The target was the HTH merR-type domain-containing protein from Methyloligella.

Target sequence: MLDERDLVSKVEQLTVTRLRVWVSEGWIRPADTDAKAYSEADLARAALIRDLVDDLGVNEEEVPVILNLIDQIHGLRSELRVLVEAINELSDDSRTQLKERISLRRSKRIG

Starting minibinder: LADRVFEILYKHLGGKEVSEEDKEFIRSKFRRAVEEASKRGLLSSISDIIIILLPRLANFIVVEFLRNLGLDDLIPNL

Folding the sequences together gives this model.
């Protein structure tokens, strides 16, 4: 876990004041709302927001929309990783059969 | 500008199993989409460019998924 100073020191051009604004806006949501403790995921999110605002010049009113879309992408990745783990517990023969069924369905339409 | 948006968001959303060939394939699709939108006058802010990119970046998730399942030969069909 990182404190505010650790997080700020690891993100280019970030200050404690800016970090606290982003938390108050809900752009960064630490697990403990009273927290001075931030996760590595919070660090990654702070770096993302800095890049969007300072590097790319995203309008601040659009940041929540972009973050929401990115959060949906992260959620999809997490769900697929669970499926990958379950599928990788199958036998080699079952995985080969699955691969062929997927390829066949992508080349055909149910008609 | 399209390439800068791509590199910044790829830094945050790119998968570890994505080859440089896969990355460049997705970049080219993104660049074409941005060029088409630009020709039609549909780009009014940097956020429009990011919104065009995000569906293409979801392809990195699909590439990662396919590689982890050993289905690499399906990647070019994305």
């Amino acid at each position: 876990m990182l404190d505010e100073r650790d997080l700020v020191s690891k993100v280019e051009q970030l200050t404690v004041t800016r970090l606290r604004v982003w938390v108050s806006e809900g752009w960064i949501r630490p697990a403990d709302t009273d927290a001075k403790a931030y996760s590595e995921a919070d660090l990654a999110r702070a770096a993302l927001i800095r890049d969007l605002v300072d590097d790319l010049g995203v309008n601040e009113e659009e940041v929540p929309v972009i973050l929401n879309l990115i959060d949906q992408i992260h959620g999809l990745r997490s769900e697929l990783r669970v499926l990958v783990e379950a599928i990788n517990e199958l036998s080699d023969d079952s995985r080969t059969q699955l691969k062929e069924r997927i390829s066949l369905r992508r080349s055909k339409r149910i008609g | 500008l399209a390439d800068r948006v791509f590199e910044i968001l790829y830094k945050h959303l790119g998968g570890k199993e994505v080859s440089e060939e896969d990355k460049e394939f997705i970049r080219s699709k993104f660049r074409r989409a941005v060029e088409e939108a630009s020709k039609r006058g549909l780009l009014s802010s940097i956020s429009d460019i990011i919104i065009i990119l995000l569906p293409r970046l979801a392809n990195f998730i699909v590439v990662e998924f396919l590689r982890n399942l050993g289905l690499d030969d399906l990647i070019p069909n994305l």

All structures and outcomes here were predicted by computation, and none was tested experimentally.

## Step 1: L54S and I61E

Adding L54S and I61E to the binder was predicted to make binding far weaker. In binder helix 3, L54 had packed against target L69 and I73, and I61 against target I73 and R77. Their polar replacements only grazed the target, and binder E64 lost its salt bridge to target R77. Removing hydrophobic cover probably explained the loss, and the starting design remained the parent.

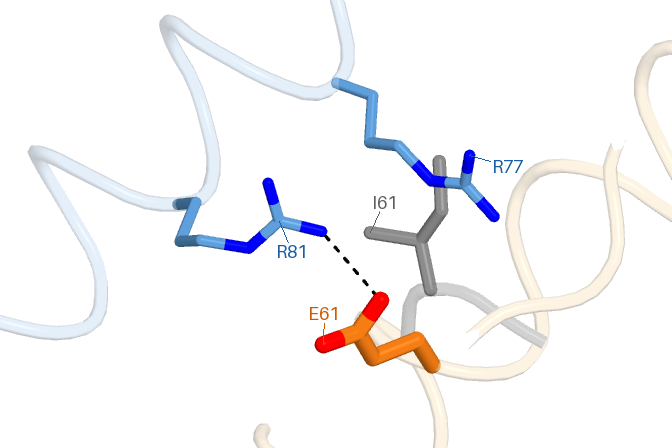
I61E near target R77 and R81, with the old side chain gray, the new one orange and target residues blue. In every panel, a dashed line is a polar contact in that particular model; the text goes by what most predictions agree on, which may be fewer bonds.

## Step 2: I61V and D73H

With I61V and D73H, the modelled interaction was favoured. The smaller, still hydrophobic V61 packed against target L76 and R77 instead of I73 and R77. In binder helix 4, H73 brushed target S103 where aspartate had made no steady contact, and binder E64 gained a salt bridge to target R81. Either mutation could have helped, and both entered the parent.

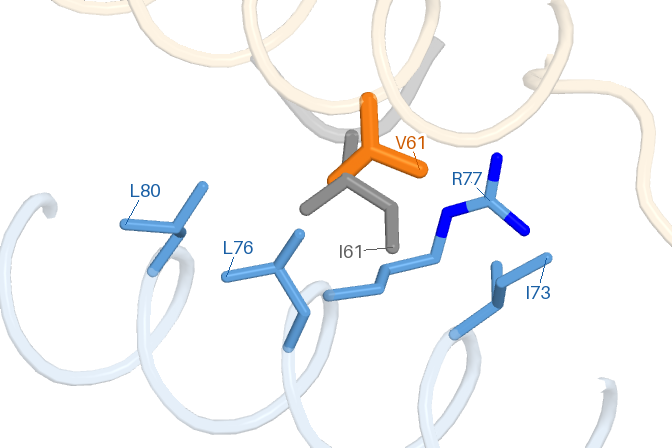
I61V with target I73, L76, R77 and L80.

## Step 3: I50L

I50L came out behind the parent in predicted binding and was dropped. Both side chains packed against target I66 from binder helix 3, so the contacts did not explain the loss. The site may have preferred isoleucine's branching close to the backbone.

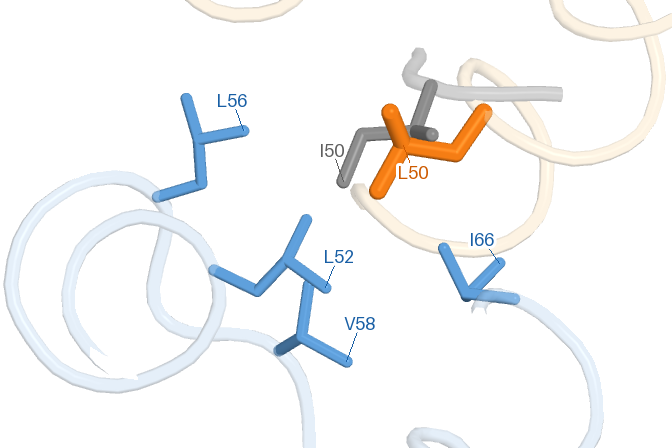
I50L with target L52, L56, V58 and I66.

## Step 4: I8V

After I8V, computed affinity was about the same. In binder helix 1, valine still reached target D51 and L56 but no longer D55, and binder I46 lost its contact with target L56. Some trimming seemed tolerable here, though the parent kept I8.

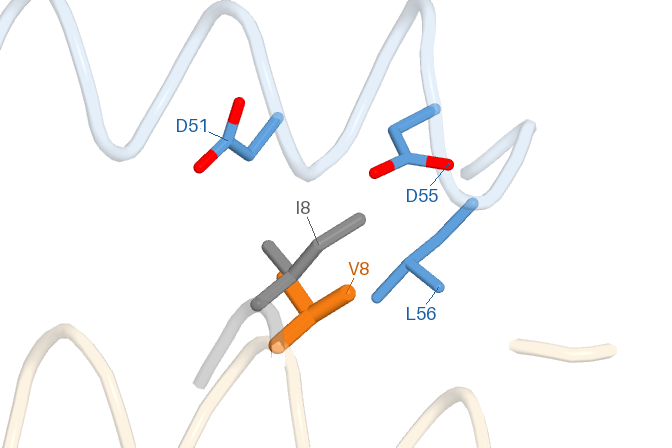
I8V with target D51, D55 and L56.

## Step 5: S45N

As a variant of the parent, S45N was predicted to bind about equally well and was not kept. This binder loop position went from grazing target E62 to hydrogen bonding with it. Such a bond may do little more than replace one with water.

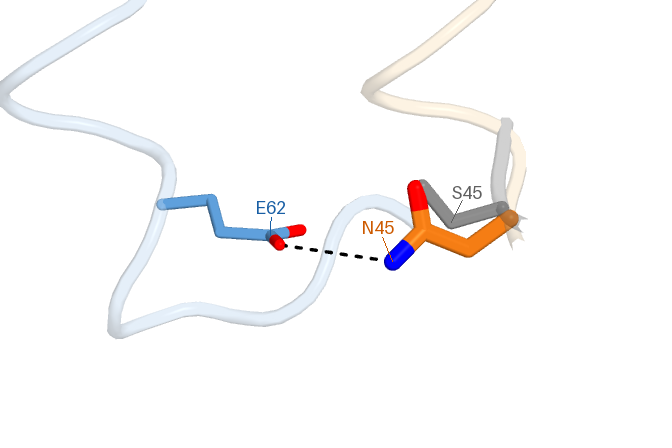
S45N beside target E62.

## Step 6: V5H and H12Q

Under V5H and H12Q, both in binder helix 1, predicted affinity went down. H5 packed against target L56, which valine had only brushed. Q12 still touched target L48, but gave up histidine's packing on target A47 and traded a hydrogen bond with target D51 for one with H74. Losing the ring's fit was one possible cause, and both mutations were discarded.

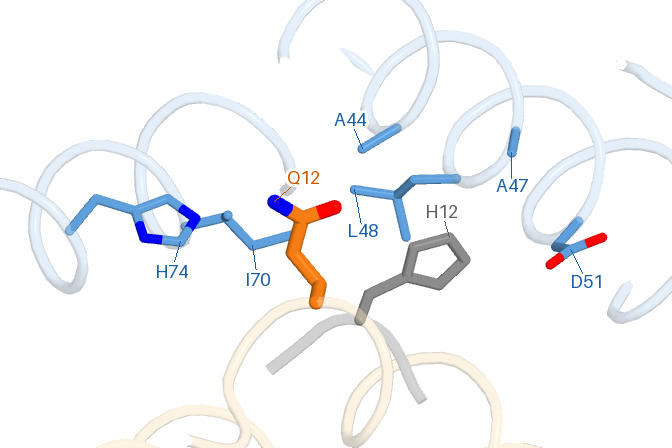
H12Q with target A47, L48, D51 and H74.

## Step 7: F65V

Adding F65V made little difference to predicted binding, and the parent stood. From binder helix 3, valine reached target L80 and V84 just as phenylalanine had, although binder V61 lost contact with target L76. This hydrophobic patch apparently did not require an aromatic ring.

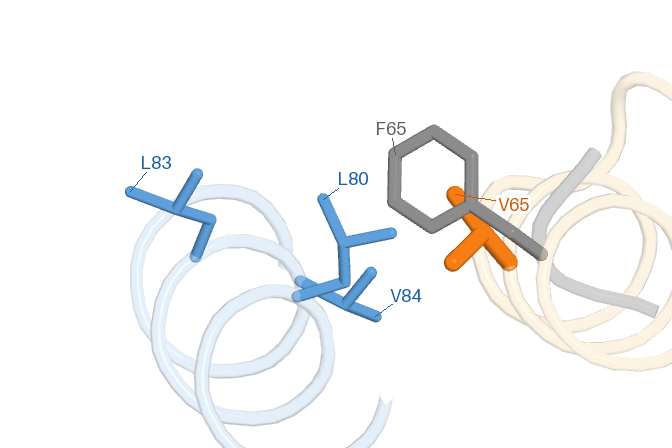
F65V with target L80, L83 and V84.

## Step 8: H12F and L13K

With H12F and L13K, the modelled interaction was strongly disfavoured, and the pair was rejected. The variant could not be placed reliably on the target, so its contacts were unknown. Phenylalanine could not supply binder H12's hydrogen bond to target D51. Lysine put a positive charge where binder L13 had packed against target I70, near R77. Either change might have disrupted the fit.

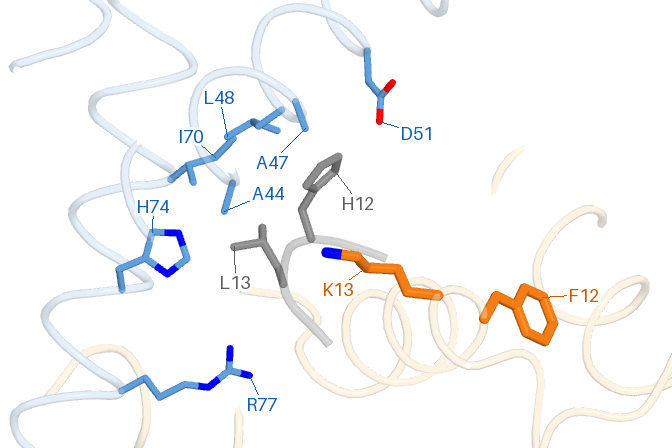
H12F and L13K laid onto the parent's pose, near target L48, D51, I70 and R77.

## Step 9: I50R and L74M

I50R with L74M fell behind the parent in predicted binding, and neither was kept. Binder R50 retained target I66, added packing on L56 and V58, and hydrogen bonded to the L56 backbone. Binder M74 reached target I102 as well as R106, while binder L54 lost target I73. Placing a charge among hydrophobic residues may have cost more than the new contacts returned.

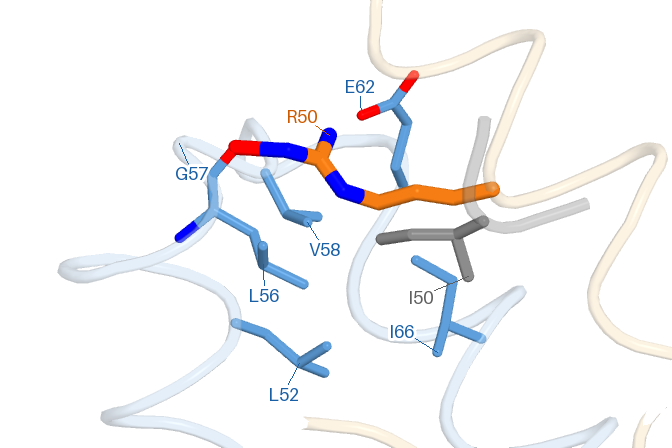
I50R with target L56, V58, E62 and I66.

## Step 10: G14Q

After G14Q, computed affinity was lower, so glycine stayed. Both residues only skimmed target R77 from the loop after binder helix 1, while binder L13 shifted from target I70 to I73. These contacts offered no clear explanation, though glutamine may have suited the loop's shape poorly.

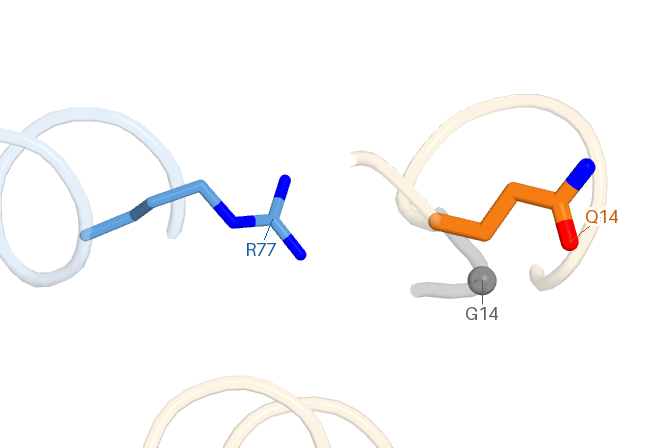
G14Q beside target R77.

## Step 11: Y10L and I51F

The variant with Y10L and I51F was predicted to be a stronger binder and became the parent. In binder helix 3, I51 had only grazed target L69, whereas F51 packed against target V65, I66 and L69. Binder R4 and V5 also settled against target L56, and binder E17 formed a salt bridge with target R81. Position 10 made no steady contact either way, so the ring covering a hydrophobic patch was the likelier cause, though it was never tried alone.

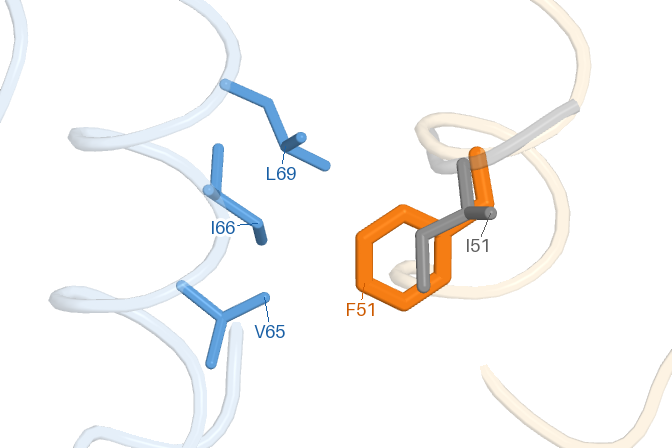
I51F with target V65, I66 and L69.

## Step 12: L1M

Under L1M, predicted affinity went up, and the mutation was carried forward. Neither residue at the binder's N-terminus made steady contact with the target, leaving the gain unexplained.

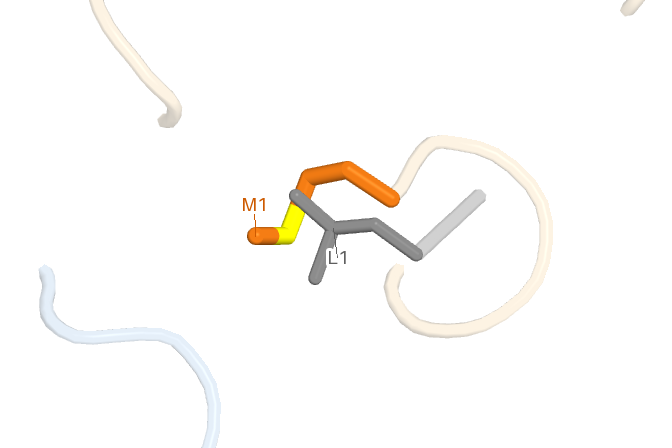
L1M, with no target residue close enough to be drawn.

## Step 13: G14P and L53G

Adding G14P and L53G was predicted to weaken binding, and the parent stood. P14 packed against target I73, H74 and R77, but neighbouring binder L13 lost its packing on target H74 and its backbone hydrogen bond to R77. Position 53 had no steady target contact, yet glycine there may have destabilised binder helix 3.

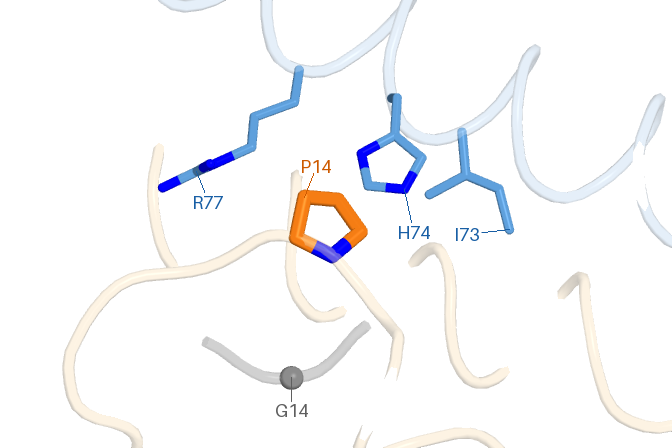
G14P with target I73, H74 and R77.

## Step 14: L13M and I50V

With L13M and I50V, the modelled interaction was essentially unaffected, and neither was adopted. Binder M13 lost target I70 but kept I73, H74 and the backbone bond to R77. Binder V50 still packed against target I66. Valine branches like isoleucine, which fitted the shape preference suggested by I50L.

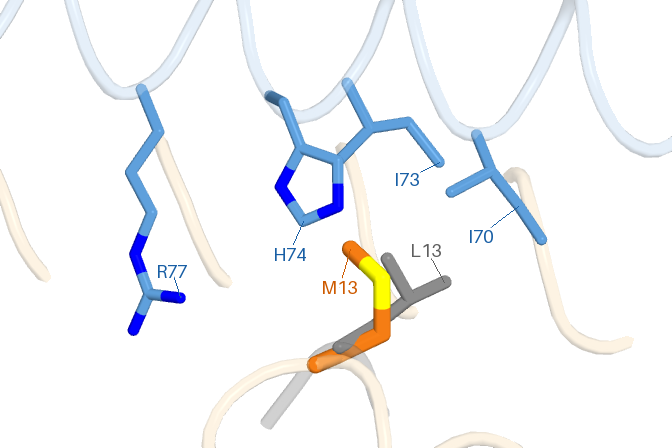
L13M with target I70, I73, H74 and R77.

## Step 15: L13M and K16L

L13M with K16L came out about level in predicted binding, leaving the parent unchanged. Binder M13 again lost target I70. In the adjoining loop, L16 packed against target R77 where lysine had made no steady contact, and the backbones of binder G14 and G15 hydrogen bonded to that arginine. These additions brought no clear net benefit.

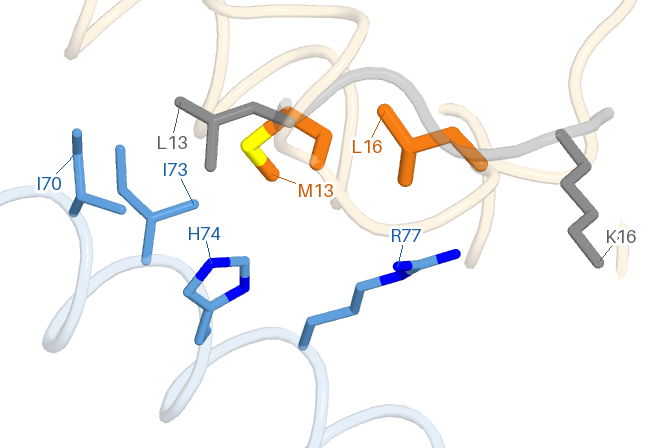
L13M and K16L with target I70, I73, H74 and R77.

## Step 16: K16L and F60L

After K16L and F60L, computed affinity was higher, and both joined the parent. Binder L16 again packed against target R77, with the same glycine backbone bonds, while binder L13 lost target I70 and H74. Position 60, in binder helix 3, made no steady target contact before or after. Replacing a positive charge beside arginine plausibly helped, but the previous tie meant that K16L could not take sole credit.

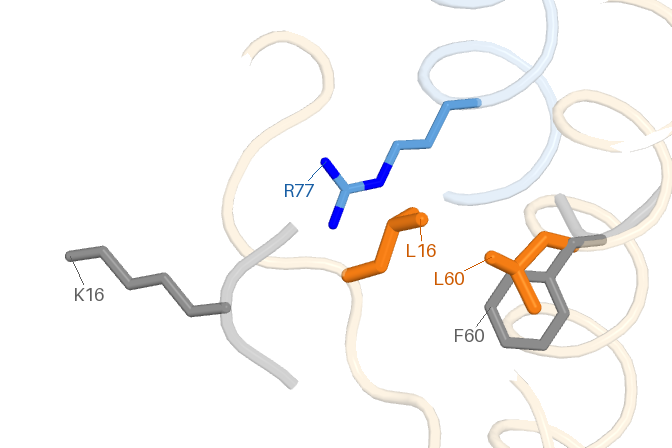
K16L and F60L, with target R77.

## Step 17: G14P and S28E

The variant with G14P and S28E was predicted to bind about as well as the parent and was not kept. P14 preserved the backbone hydrogen bond to target R77, while position 28, in binder helix 2, remained without steady contact. Proline's tolerance here pointed to L53G as the earlier problem, although the parent had changed in between.

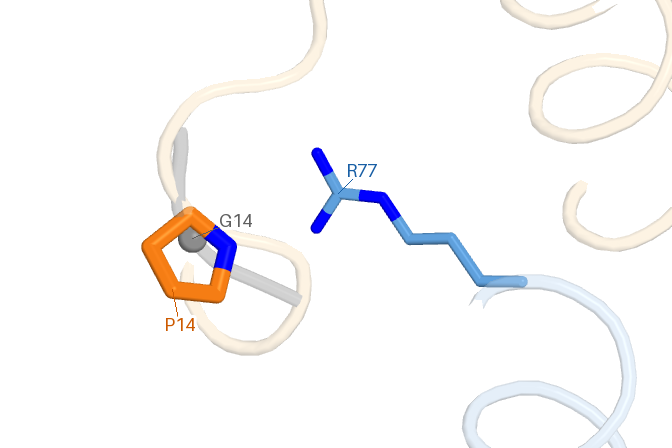
G14P beside target R77.

## The resulting design

The best design came from step 16 and carried L1M, Y10L, K16L, I51F, F60L, I61V and D73H. It was predicted to bind far better than the starting design, with a confidently modelled interface.

Final sequence: MADRVFEILLKHLGGLEVSEEDKEFIRSKFRRAVEEASKRGLLSSISDIIFILLPRLANLVVVEFLRNLGLDHLIPNL

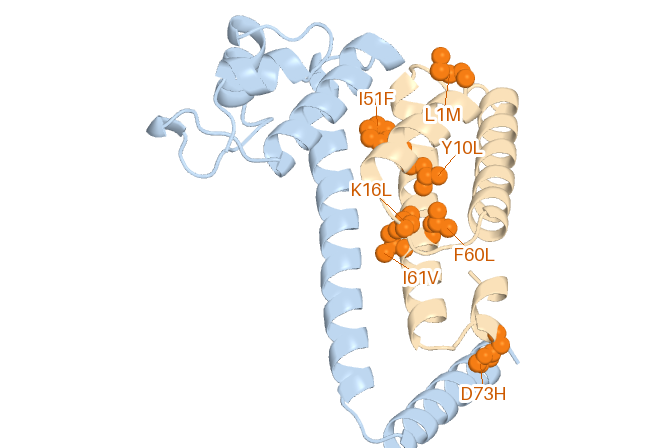
The final complex, with the target pale blue, the binder pale orange and side chains that differ from the start as orange spheres.

The predictions favoured hydrophobic cover along the target's helical surface. Binder I50, F51 and L54 covered target V65, I66, L69 and I73, while binder V61, F65 and L69 continued across target L76, L80, V84 and I87. Position 50 suited isoleucine or valine, position 51 took an aromatic ring, and valine sufficed at 8, 61 and 65.

Charged target residues had polar partners. Binder R4 paired with target D55, binder K11 and H12 with target D51, and binder S47 with target E62. Target R77 was held by binder E64, the backbones of G14 and G15, and packing from L16.

The predictions argued against leucine at binder position 50 and glutamine at 14. Less certainly, because the mutations came in pairs, they also disfavoured replacing H12, putting glycine at 53, and placing polar or charged side chains at 13, 50, 54 or 61. Extra contacts alone did not reliably improve predicted binding.